# Side-chain swaps in a minibinder against a DUF3846 domain-containing protein

The starting design was a helical minibinder of 65 residues, modelled against strands and neighbouring loops of a DUF3846 domain-containing protein from Bacillota.

Target sequence: MNVLVVEPGFLPYEKEINGLAEMQKTVGGLIQAIYPFQEEVALVCNENGIFEGLEFNRSIPERSYGGVFGTFFVCGLGEENFISLTPEQVKTYKERFKKAEVLIAMNGDKPFTIKVDADPKYPSERPRQPRKPPIR

Starting binder sequence: SDEGLSFFAQYKRAARKLKKILTKALGEGASEADMAEIRAGLTPIEQEVFDILYPKFKEQHDAAQ

Predicted starting complex, target first:
């Protein structure tokens, strides 16, 4: 199935993932599926991401616990299984997760973050240059 | 060197640095003029982080007084 992978600090990217073992390898452990959005998609992350000390990834304000730690992916929902995202869904979640987030603090279950330009994962994407002061 | 760091890593480093700077400066009773001088000595990324963090740290500090 074609999914959208989101890593801490990186632009989202499409990946072909087939079967439980590849899902677990992608998230770095046992999988947890959450359903924070109003459409037929799942967000699949590491079940134990906080306890494993995984890096903060993105805010998910639609949830009561509003953060995801470690790499996650978004996939479509079929009746009884995960399915490929549609091209429209890929576009939607690429836009949603295009900024990386630096975690400043947790206020209860709500992350406070700074949104920053994300890095490309693959060389085919032009890397963003670090911001530098103007030479004066 | 900051030139070898990604944007994400540079912002993480700046956030860690500014949390320490702001906590210390507010605890020592730094004036707005002192804060402006601190900001002037920062890199552009650090200044961006300062502008985000300072209002929140000041609000929390003032509420605790």
């Amino acid at each position: 199935m074609n999914v959208l992978v989101v890593e801490p600090g990186f632009l989202p990217y499409e990946k072909e993932i087939n079967g439980l073992a590849e899902m677990q390898k992608t998230v770095g452990g046992l999988i947890q599926a959450i359903y924070p959005f109003q459409e037929e998609v799942a967000l699949v992350c590491n079940e134990n991401g906080i306890f494993e000390g995984l890096e903060f990834n993105r805010s998910i304000p639609e949830r009561s616990y509003g953060g995801v730690f470690g790499t996650f992916f978004v996939c479509g929902l079929g009746e009884e299984n995960f399915i490929s995202l549609t091209p429209e869904q890929v576009k939607t979640y690429k836009e949603r997760f295009k900024k990386a987030e630096v975690l400043i603090a947790m206020n209860g279950d709500k992350p406070f973050t700074i949104k920053v330009d994300a890095d490309p994962k693959y060389p085919s994407e032009r890397p963003r240059q670090p911001r530098k002061p103007p030479i004066r | 060197s900051d030139e070898g760091l990604s944007f994400f890593a540079q912002y993480k480093r700046a956030a860690r640095k500014l949390k320490k700077i702001l906590t210390k400066a507010l605890g020592e009773g730094a004036s707005e003029a002192d804060m402006a001088e601190i900001r002037a000595g920062l890199t552009p990324i650090e200044q961006e982080v300062f502008d985000i963090l300072y209002p929140k740290f000041k609000e929390q500090h003032d509420a605790a007084q």

All structures and binding outcomes were estimated by computation, and none was measured.

On the binder's helix 1, F8 lay against target P8, G9, E55, A100 and V102, and Y11 against target V116. Binder K12 formed a salt bridge with target E55 and touched V102, while binder K19 met target I104 and hydrogen-bonded to its backbone. Just before this helix, S6 hydrogen-bonded to target D119. On helix 3, V49 and I52 rested on target I114, L53 on target I104, and K56 on target F112. Each variant was made by swapping binder residues in the running best, the top design up to that point.

1. F7N/F57M replaced two phenylalanines: F7 on helix 1 grazed target D117 and D119, and F57 on helix 3 had no consistent partner. In this variant, predicted recognition of the target improved over the starting design, and both swaps were carried forward. N7 hydrogen-bonded to the backbone of target D117 and, through its own backbone, to D119, while M57 still lacked a partner. A polar side chain plausibly suited this acidic loop, although neither swap was tested alone.

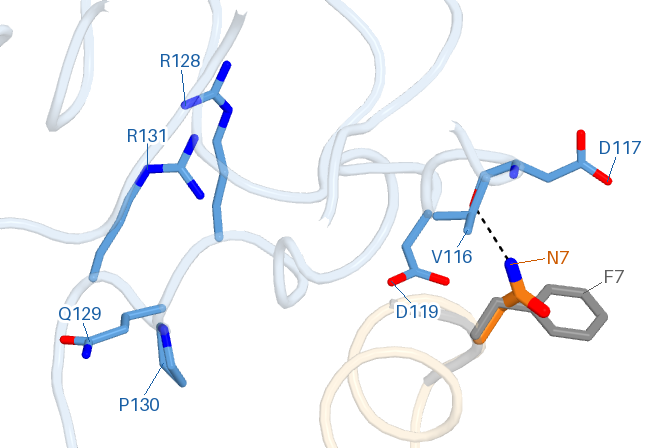
F7N near target V116, D117 and D119, with the old side chain gray, the new one orange and target residues blue. Dashes in these pictures mark polar contacts in a single prediction; the discussion ignores those that don't recur across predictions.

2. F8L changed the ring that, in the running best, lay against target G9, E55, A100, E101 and V102. Predicted engagement of the target waned sharply, and the swap was dropped. The binder could not be placed reliably. Leucine is hydrophobic too, but may have been unable to cover this patch as a broad, flat ring did.

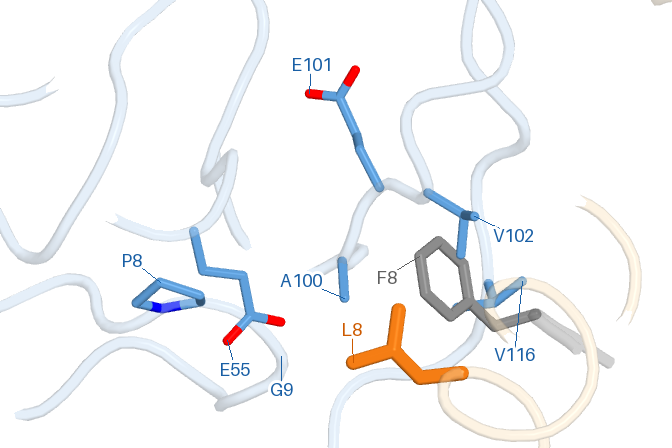
F8L among target G9, E55, A100, E101 and V102.

3. F8D/L53F replaced the same ring along with binder L53, which touched target I104 and I114. Under these swaps, expected affinity moved far downward, and the running best stood. No dependable pose emerged. A negative charge beside target E55, in place of a nonpolar ring, was a possible cause, but its effect could not be separated from that of L53F.

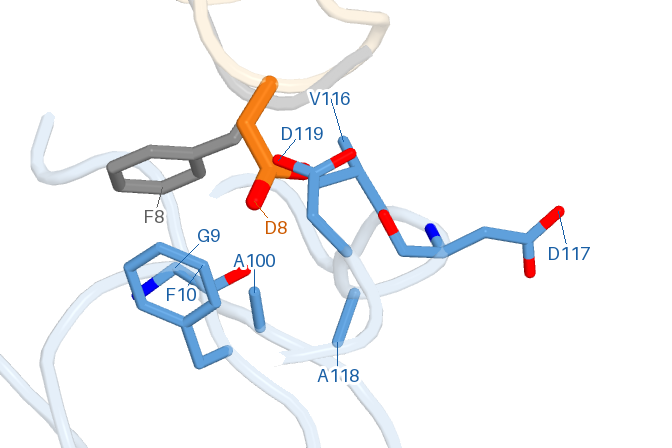
F8D near target G9, A100, V116 and D119, with the variant laid onto the earlier design's pose.

4. N7H exchanged the asparagine that hydrogen-bonded to target D117 and D119. In terms of predicted binding, it made the binder inferior to the running best and was not kept. H7 only brushed target V116 and D117. Both hydrogen bonds were gone, suggesting that the bulkier imidazole fitted the loop less closely.

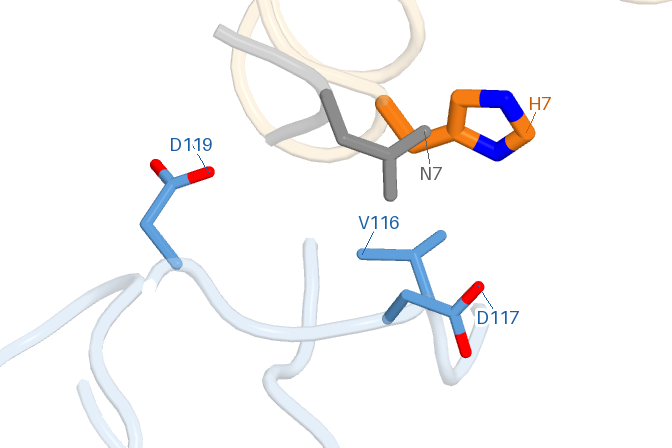
N7H beside target V116, D117 and D119.

5. F8Y/L53W enlarged two binder residues, F8 on the patch around target G9 and V102, and L53 on target I104 and I114. In the calculations, the pair appeared neutral for binding, and the running best was retained. Y8 covered much the same patch, reached target P8 and V116, and hydrogen-bonded to E55. W53 touched only target I104. Hydrogen bonds from binder N7 to target D119 and from binder K19 to the target I104 backbone disappeared, so gains and losses may have cancelled.

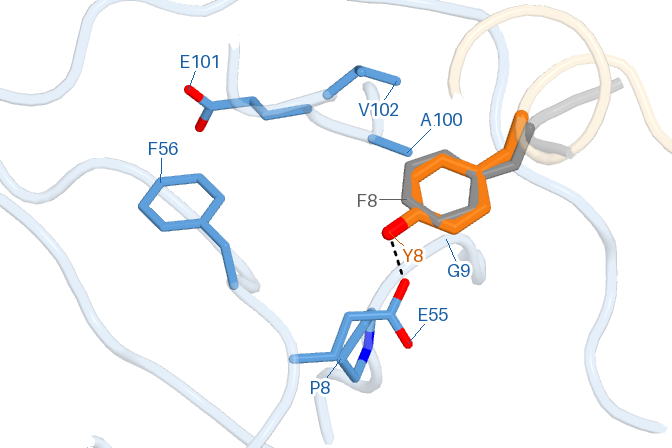
F8Y among target P8, G9, E55, A100 and V102.

6. F8I/L53V put smaller, beta-branched residues in place of the ring beside target E55 and the leucine spanning target I104 and I114. In this variant, modelled recognition was poorer than in the running best, and neither swap was kept. I8 reached only target G9 and V102, and V53 only target I104. Thinner nonpolar coverage at one or both sites was the likely cost.

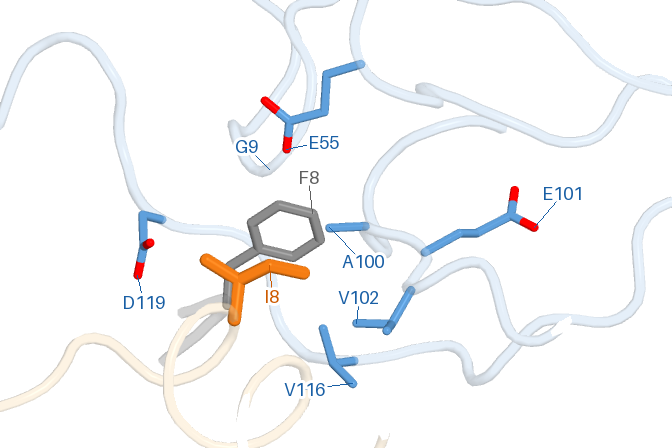
F8I near target G9, E55, A100 and V102.

7. F8D/K56L altered binder F8, on the patch around target V102, and binder K56, which leaned on target F112. Predicted engagement persisted essentially unchanged, so the running best stayed. D8 sat near the like charge of target E55, L56 touched target N107 and F112, and the binder shifted. Its S6 and N7 lost their hydrogen bonds to the acidic loop, but its Y11 gained target V102 and I114, and its V49 gained target I104. This new nonpolar packing may have compensated for the missing ring.

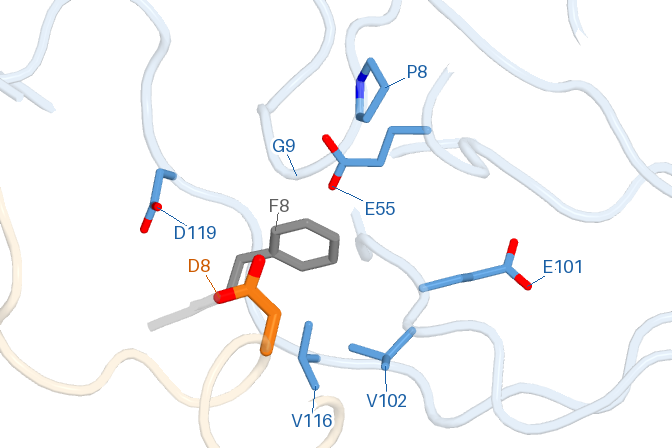
F8D near target P8, G9, E55 and V102.

8. N7H/L53V changed the asparagine bonded to target D117 and D119 and the leucine touching target I104 and I114. For binding, the pair was computed to be on par with the running best, and it was not adopted. H7 rested against target D117, and V53 against target I104. These contacts did not clearly explain why the pair held level when N7H alone had not.

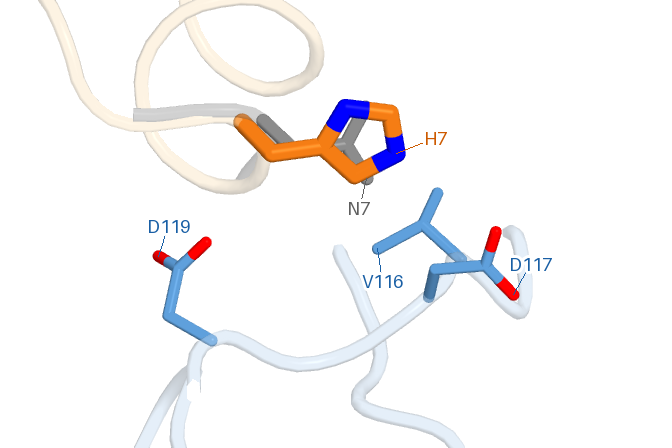
N7H with target V116, D117 and D119.

9. S6D/A15E introduced two acids into the binder, where S6 hydrogen-bonded to target D119 and A15, on helix 1, lightly contacted target V102 and I104. Under these swaps, predicted affinity fell steeply, and both were discarded. The modelling gave no trustworthy placement. D6 may have been repelled by target D119, E15 may have pressed a charge against a nonpolar strand, or both.

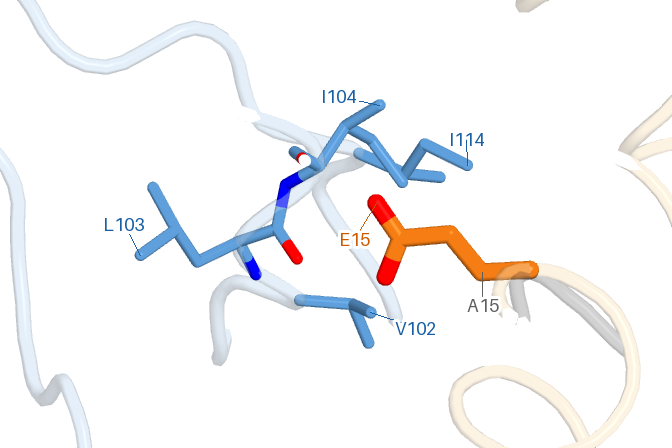
A15E near target V102, L103, I104 and I114, with the variant laid onto the earlier design's pose.

10. Y11A/L53F removed the ring resting on target V116 and added one where leucine met target I104 and I114. In the models, this appeared to compromise binding, and the running best stood. A11 touched target V102, F53 touched target I104, and binder F8 picked up target V116. Binder N7 and K19 lost their hydrogen bonds to the target. Those losses probably contributed, though neither swap could be singled out.

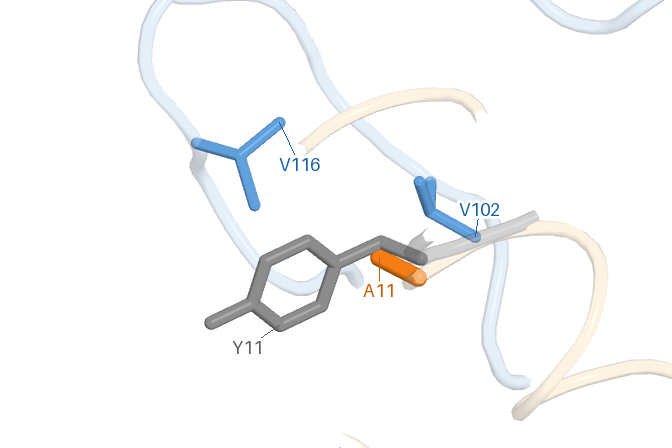
Y11A near target V102 and V116, with the old binder laid onto the new pose.

11. L53Y changed only the leucine lying across target I104 and I114. In this variant, predicted recognition was about equal to that of the running best, which was retained. Y53 lay against target I104 and hydrogen-bonded to its backbone, while binder K19 lost its bond to that backbone. One hydrogen bond seemed to have been traded for another.

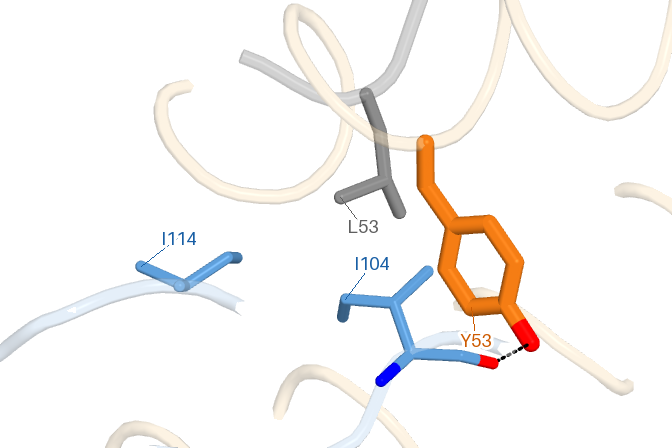
L53Y beside target I104 and I114.

12. F8Q placed a flexible amide where the ring met target G9, E55, A100, E101 and V102. Computed engagement waned, and the swap was set aside. Q8 hydrogen-bonded to the backbone of target G9 and touched G9 and V116. As in variant 7, binder Y11 and V49 gained nonpolar contacts while binder S6 and N7 lost their bonds to the acidic loop. Here the gains apparently fell short of the losses.

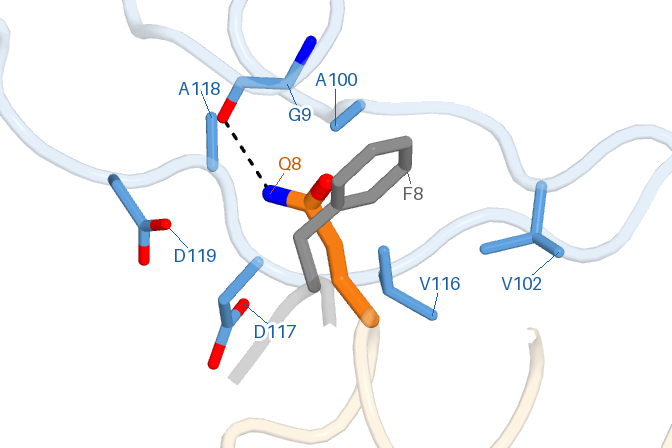
F8Q near target G9, V102, V116 and D119.

13. F8I/I52K replaced the ring on the patch around target V102 and the helix 3 isoleucine resting on target I114. Expected affinity moved far downward, leaving the running best in place. No pose could be assigned with confidence. Reduced coverage at binder position 8 and a charge beside nonpolar target I114 could both have contributed.

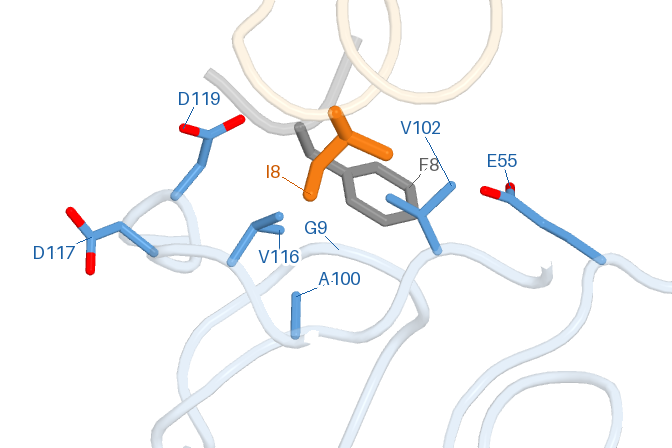
F8I with target G9, E55, A100, V102 and V116.

14. I52L moved the branch point of the side chain touching target I114. In terms of predicted binding, it made the binder far superior to the running best and was carried forward. L52 still touched target I114, but the binder settled differently. Its F8 reached target V116, its K56 hydrogen-bonded to the backbone of target T113, and its Q60 met target F112, while its N7 lost the bond to target D117. Leucine's shape probably let helix 3 sit better along the strand.

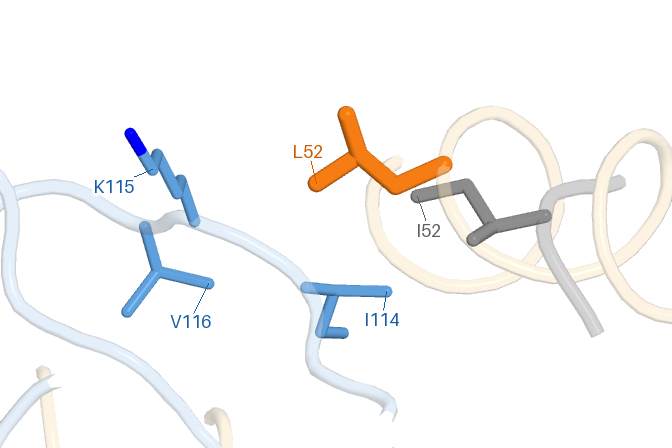
I52L beside target I114, K115 and V116.

15. N7K/L22F changed two helix 1 residues: N7, now hydrogen-bonded only through its backbone to target D119, and L22, which had no lasting target contact. By the calculations, the pair appeared to boost binding, and the variant became the running best. K7 formed a salt bridge with target D117, whereas F22 found no regular partner. Charge pairing with the acidic loop was the more visible explanation, but an indirect contribution from F22 could not be excluded.

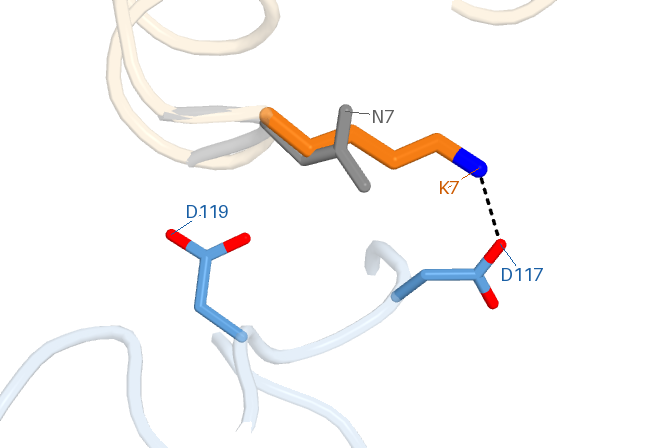
N7K beside target D117 and D119.

16. L52R/Q60E placed charges on helix 3, where L52 touched target I114 and Q60 touched target F112. In this variant, predicted recognition was poorer than in the running best, and neither swap was kept. R52 still met target I114 and hydrogen-bonded to the backbone of K115, but came close to positively charged target K99. E60 stayed against target F112. Repulsion, or the cost of holding charges against nonpolar side chains, may have outweighed the added bond.

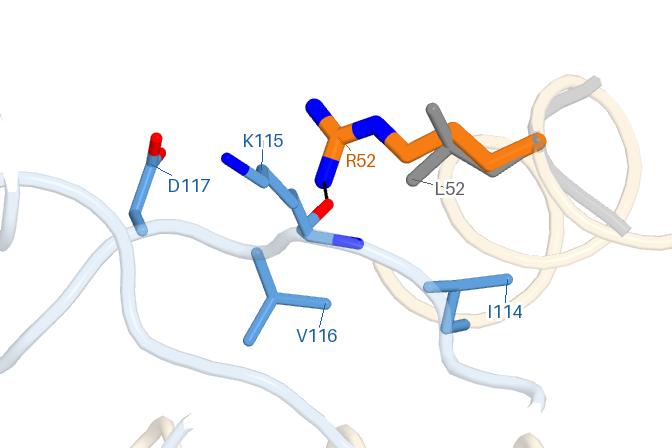
L52R near target I114, K115, V116 and D117.

The best design overall was variant 15, which differed from the start by F7K/L22F/I52L/F57M. It was predicted to bind far better than the starting design, and its interface was modelled with confidence.

Final binder sequence: SDEGLSKFAQYKRAARKLKKIFTKALGEGASEADMAEIRAGLTPIEQEVFDLLYPKMKEQHDAAQ

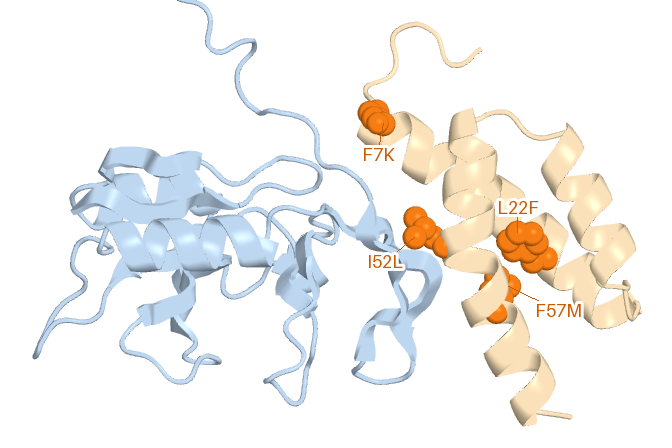
The whole final complex, with the target pale blue, the binder pale orange and side chains that differ from the start as orange spheres.

Against this target, the predictions favored a binder that covered the nonpolar strand residues V102, I104, F112, I114 and V116 and offered positive or polar partners to the acidic E55, D117 and D119. On helix 1, position 8 did best with an aromatic ring, phenylalanine or, in one paired swap, tyrosine. Variants without that ring fared worse, except for the repositioned F8D/K56L. Around it, the best binder used S6 and K7 against the acidic loop, Y11 against target V116, K12 against target E55, and K19 against the target I104 backbone.

On helix 3, the clearest predicted preference was for leucine at position 52, against target I114. Binder position 53 was more tolerant, accepting tyrosine about as well as leucine, and binder K56, M57 and Q60 all met target F112 in the final model. The predictions argued against a positive charge at binder position 52, acids at 6 and 15, and loss of the ring at 11, although each of these was seen only alongside another swap.